# Swapping residues in a nanobody against a Hungatella acetyltransferase

The target is [ribosomal protein bS18]-alanine N-acetyltransferase from Hungatella.

Target sequence: MLREMIPETDMDCVAEMETQCFSDPWTPEMILDSHRTGLDTWLILEEEDEASGYCVFRTIAGEAELLRIGVRPPLRGLGYGKKLMDGVVENSRKNGVTAITLEVREGNTPARSLYKSYGFKEECLRSDYYRDPKEDAVIMWNREISNIYH

Starting nanobody, numbered sequentially rather than by an antibody scheme: AVQLQASGGGFVQPGGSLRLSCAASGFDLDLYIMGWFRQAPGKEREFVSAIRMADGKTYYADSVKGRFTISRDNSKNTVYLQMNSLRAEDTATYYCAAWGSPLFGPPPPPYYWGQGTQVTVSS

All structures and outcomes here are computed rather than measured, with binding changes reflecting how a structure prediction model scores each variant's interface.

## 1. P109→G

P109, in the nanobody's CDR3 loop, rests against target M30. With glycine there, predicted binding is essentially unchanged. G109 only grazes the target and neighboring P110 loses contacts, but the loop's backbone gains hydrogen bonds to target R126 and Y129. Gains and losses may cancel, and the starting design stays.

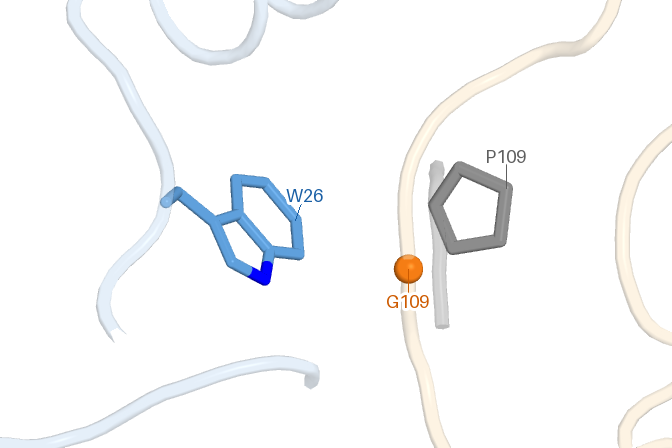
P109→G near target W26, with the old residue in gray, the new one in orange and the target in blue. Here and below, any dashes link polar atoms that lie close in one sampled model; the discussion ignores those that don't recur across predictions.

## 2. P110→Y

CDR3's P110 touches target W26, M30 and S34, and its backbone hydrogen-bonds to target R58. Tyrosine is about equal by the score and is not kept. Y110 retains only the M30 contact, while binder P109 picks up target W26, perhaps compensating.

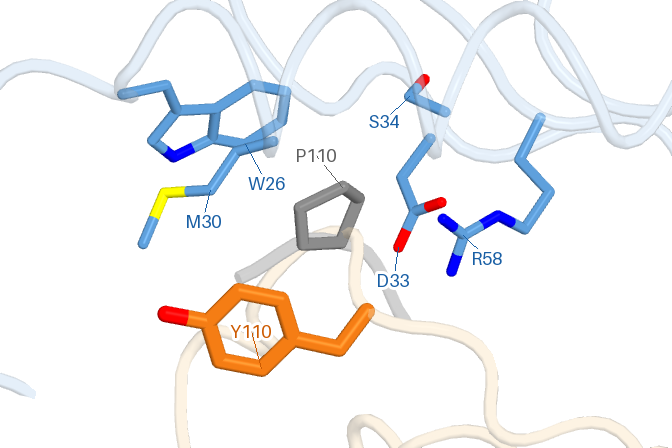
P110→Y beside target W26, M30, S34 and R58.

## 3. Y111→L

CDR3's Y111 nestles against target S34, T37, D40 and R58, hydrogen-bonding to all but S34. The predicted effect of leucine is strongly negative. The model cannot place this candidate reliably, plausibly because leucine lacks both the ring and the hydroxyl that suit this polar site.

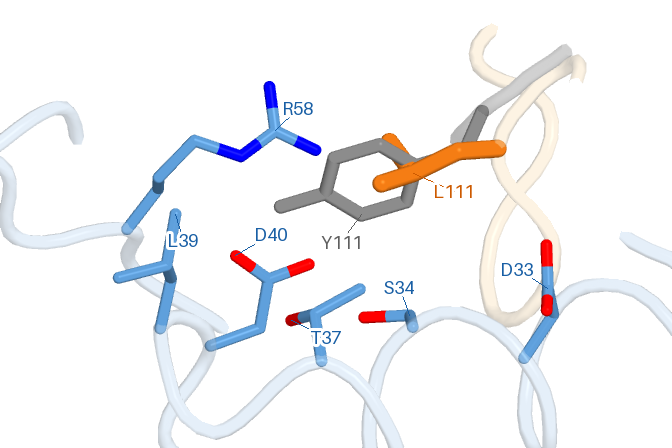
Y111→L overlaid on the earlier pose, near target T37, D40 and R58.

## 4. S101→R + F104→I + P110→Q + Y111→S

In CDR3, S101 and F104 brush target Y129 and R126 respectively, while P110 and Y111 both engage target S34 and R58. This candidate is less likely to bind, by the model.

The nanobody shifts, and R101 forms salt bridges with target E65 and E103, though it also nears the target's positively charged R126. Q110 and S111 make little contact, a loss that may outweigh the new charge pairs.

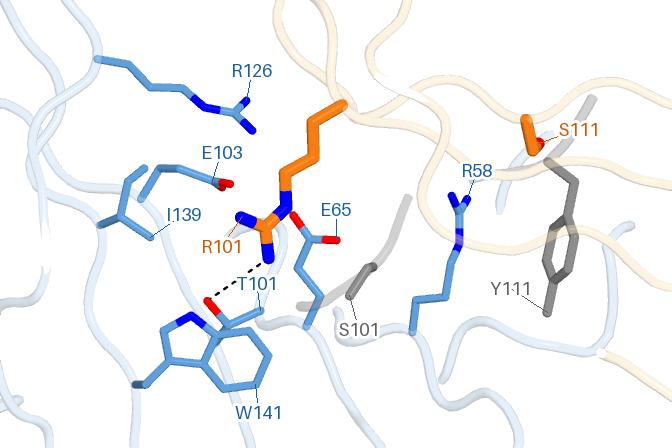
Y111→S and S101→R, with target R58, E65, E103 and R126.

## 5. L103→G + P109→G

CDR3's L103 only skims target R126 and I139, and P109 lies against target M30. With glycine at both, predicted binding is improved, making this the best design so far.

The backbone of G103 hydrogen-bonds to target E103 and R126, and the loop bonds from candidate 1 reappear. Since P109→G alone is neutral, L103→G appears to make the difference, at least alongside G109. Removing the side chain probably lets the backbone approach these charged partners.

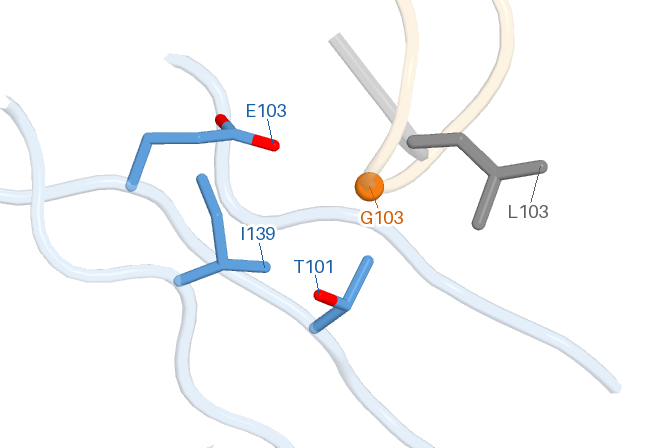
L103→G beside target T101, E103 and I139.

## 6. G103→L + P110→V

G103 now bonds to target E103 and R126, and P110 contacts target M30. Swapping both is far inferior by the score. V110 still touches M30, but L103 loses the bond to target E103, and binder Y111 loses its bond to target T37. This fits a preference for glycine at 103, although the valine may share the blame.

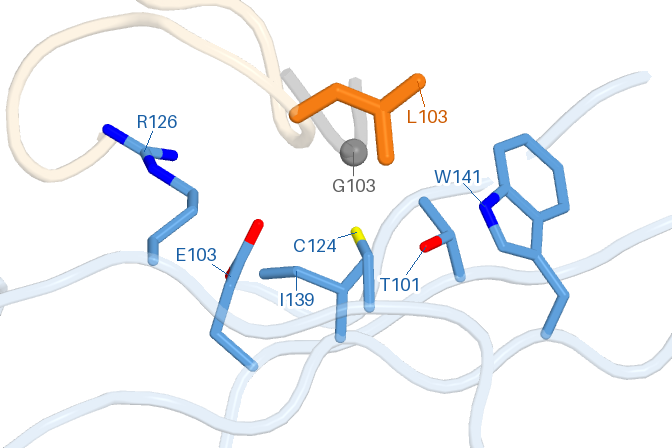
G103→L near target E103, R126 and I139.

## 7. P108→V

P108 in CDR3 sits against target L67 and E103. Valine reduces predicted binding. It keeps target L67 and trades target E103 for packing and a backbone hydrogen bond with target W26. These contacts do not clearly explain the drop, though proline may help shape this version of the loop.

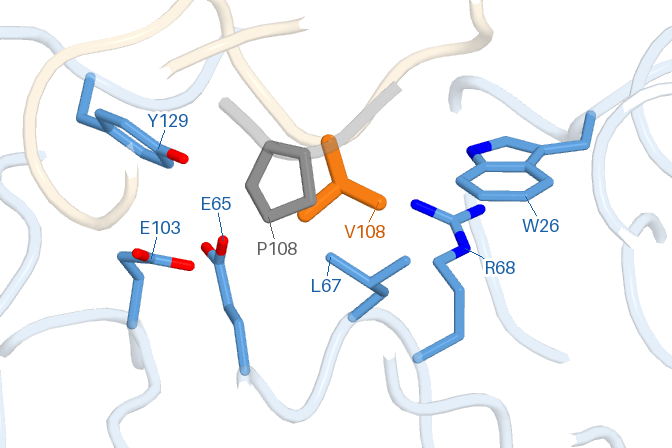
P108→V among target W26, L67 and E103.

## 8. S101→D + Y111→W

S101 has no stable partner, whereas Y111 hydrogen-bonds to target T37, D40 and R58. By the model, this candidate is much less likely to bind. W111 packs against target T37, L39 and R58 but bonds only to target D40, and D101 stays unengaged. The larger ring may fit the polar site poorly, though the added negative charge could also matter.

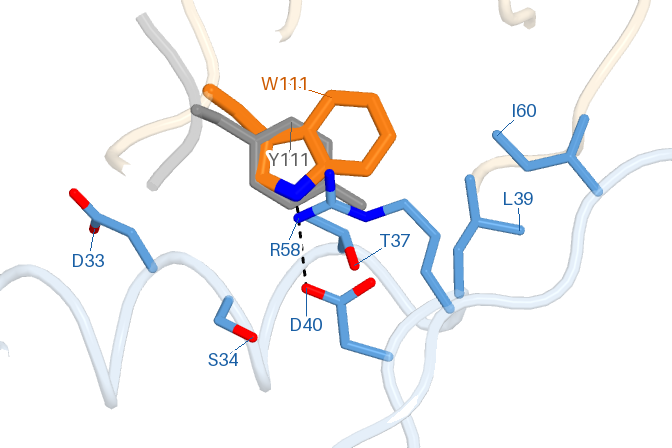
Y111→W with target T37, L39, D40 and R58.

## 9. Y111→K

Lysine replaces the tyrosine lodged among target S34, T37, D40 and R58. Predicted binding is sharply reduced, and no dependable pose emerges. Lysine could in principle pair with D40, but it offers no flat ring and may be repelled by R58.

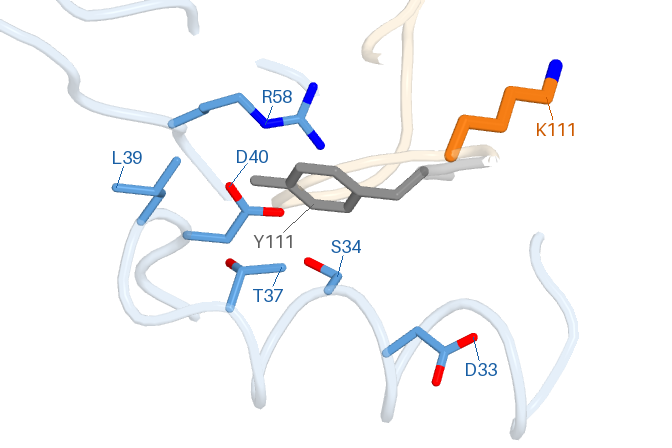
Y111→K overlaid on the earlier pose, near target T37, D40 and R58.

## 10. F104→S

CDR3's F104 hydrogen-bonds to target R126 through its backbone. The predicted effect of serine is positive, and this becomes the best design so far. S104 makes the same bond, so the contacts leave the gain unexplained. A small polar residue may simply suit a spot where the phenyl ring has little to pack against.

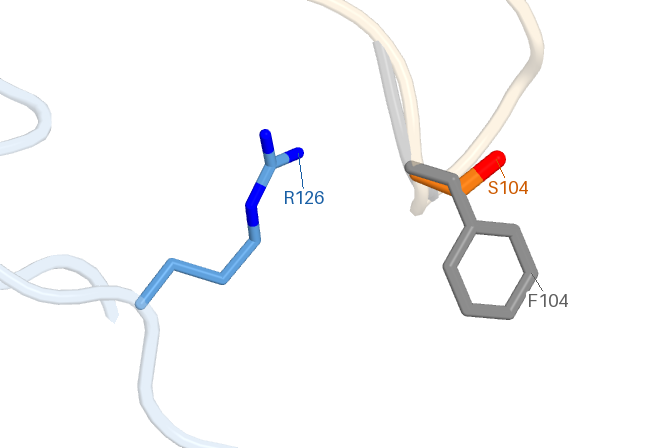
F104→S next to target R126.

## 11. P107→L + Y111→F

CDR3's P107 leans on target Y129, and Y111 holds its hydrogen bonds to target T37, D40 and R58. The pair of swaps is inferior by the score. L107 adds contact with target Y130, while F111 still packs against T37 and R58 but forms none of the tyrosine's bonds. The missing hydroxyl is the likely cause, although neither swap is tested alone.

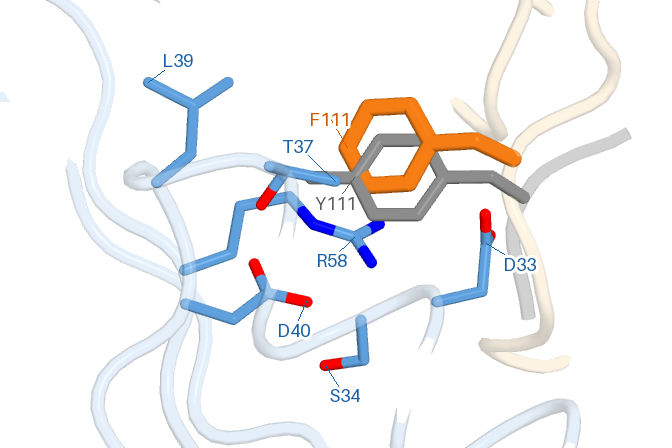
Y111→F beside target T37, L39, D40 and R58.

## 12. D30→S + P102→V + P108→V + P110→K

D30 in CDR1 makes no lasting contact. In CDR3, P102 touches target E65, P108 touches target L67 and E103, and P110 touches target M30. The combination is superior by the score, and all four swaps enter the best design so far.

V102 packs across target E65, T101, L102 and E103 and bonds to E65 through its backbone, plausibly using the amide hydrogen that proline lacks. The backbones of binder V108 and G100 bond to target R58, while binder residues 104 to 106 give up bonds to target R126 and Y129. S30 and K110 make little or no contact.

The loop seems to settle against the target's strands, but no single swap can be credited. P108→V is unfavorable alone, so it either depends on its neighbors or is carried by them.

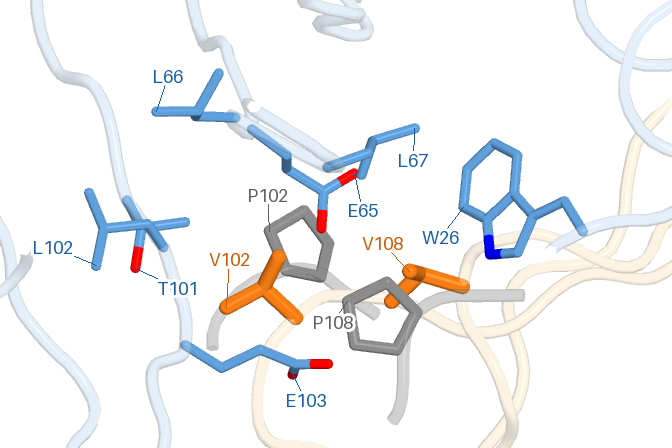
P102→V and P108→V, with target E65, L67, T101, L102 and E103.

## 13. Y59→A + S101→T + V102→W + G105→A

Y59 in CDR2 covers target I60 and A61, and V102 lies on the patch around target E65. S101 and G105 lightly touch target E65 and Y129 respectively. Together, the swaps have a strongly negative predicted effect.

A59 hardly reaches its partners, and T101 and A105 contribute little contact. W102 loses the E65 bond and lies against target E103, I139 and W141. Binder G103 and V108 also lose backbone bonds, suggesting that tryptophan's bulk displaces the loop, though the lost CDR2 packing may hurt too.

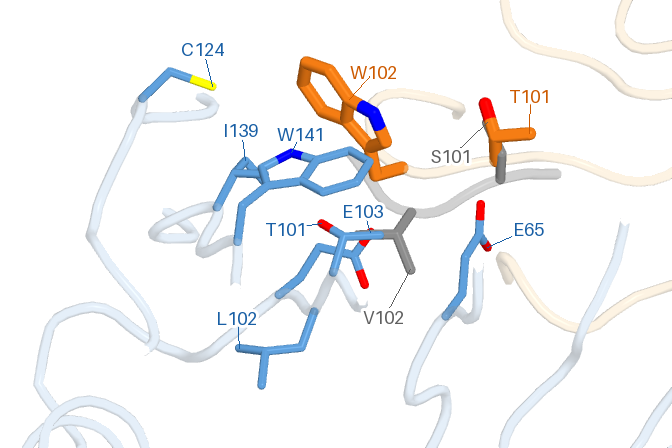
V102→W and S101→T near target E65, E103, I139 and W141.

## 14. Y111→D

Y111 currently packs against target S34, T37 and D40 and hydrogen-bonds to target D40 and R58. Aspartate makes the nanobody far less likely to bind, by the model, and leaves its placement uncertain. The short acidic side chain probably cannot fill the site and may repel D40.

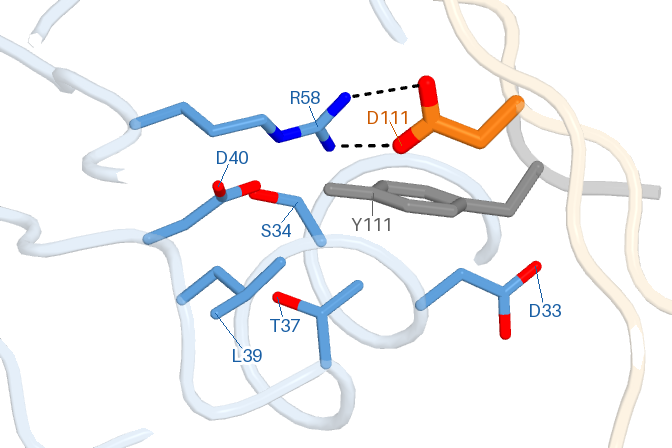
Y111→D with target S34, T37, D40 and R58.

## 15. V102→Y + G109→L

V102 spans target E65 and T101 through E103, while G109 just brushes target W26 and M30. Predicted binding is reduced with these larger residues.

L109 gains broad contact with target W26, M30, I31, S34 and W42. However, Y102 loses the backbone bond to target E65, and binder G100 loses its bond to target R58. The extra packing apparently cannot make up for a less well seated loop, though either swap could be responsible.

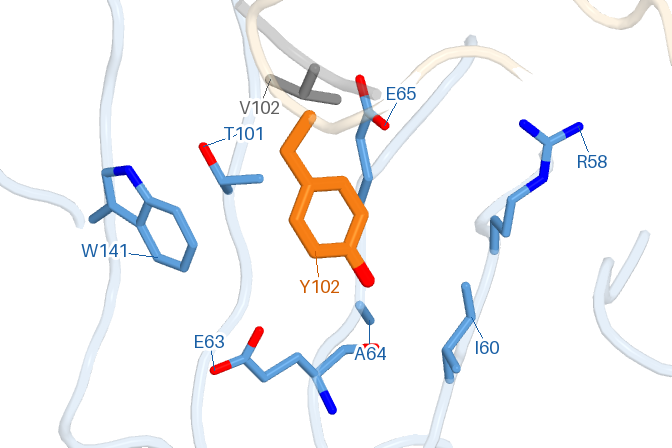
V102→Y near target E65, T101 and W141.

## What this target wants from a binder

The best design overall is candidate 12, carrying D30→S + P102→V + L103→G + F104→S + P108→V + P109→G + P110→K. Its predicted binding is greatly improved over the start, and its interface is modelled with confidence.

Final sequence: AVQLQASGGGFVQPGGSLRLSCAASGFDLSLYIMGWFRQAPGKEREFVSAIRMADGKTYYADSVKGRFTISRDNSKNTVYLQMNSLRAEDTATYYCAAWGSVGSGPPVGKYYWGQGTQVTVSS

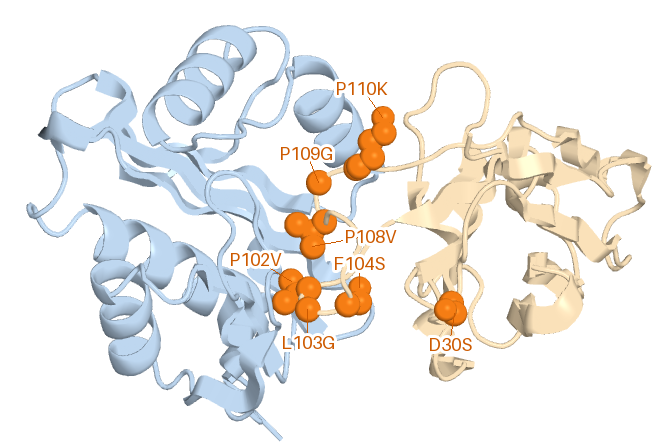
The final complex, with the target in pale blue, the nanobody in pale orange and the side chains that differ from the start as orange spheres.

Above all, the predictions favor tyrosine at binder position 111, where it packs against the target helix at S34 and T37 and hydrogen-bonds to target D40 and R58. Leucine, lysine and aspartate each cost heavily, and candidates carrying serine, phenylalanine or tryptophan there also fall behind.

Earlier in CDR3, the predictions favor compact residues: valine at 102, glycine at 103 and serine at 104. Much of the loop's modelled grip is through its backbone, with G100, V102, G103 and V108 bonding to the target's charged R58, E65, E103 and R126. Positions 109 and 110 look more forgiving, each accepting a lone swap with little predicted effect.

Around the loop, binder aromatics F37, F47, Y59, W99 and W113 cover the surface formed by target T37, L39, R58, I60 and A61, while binder K57 pairs with target E63. None of these is tested alone, so keeping them is the cautious choice.

The predictions argue against replacing Y111 and against combinations that put bulky residues at 102 or 103. Added packing or salt bridges do not rescue the candidates that give up the hydrogen bonds made by Y111 or V102.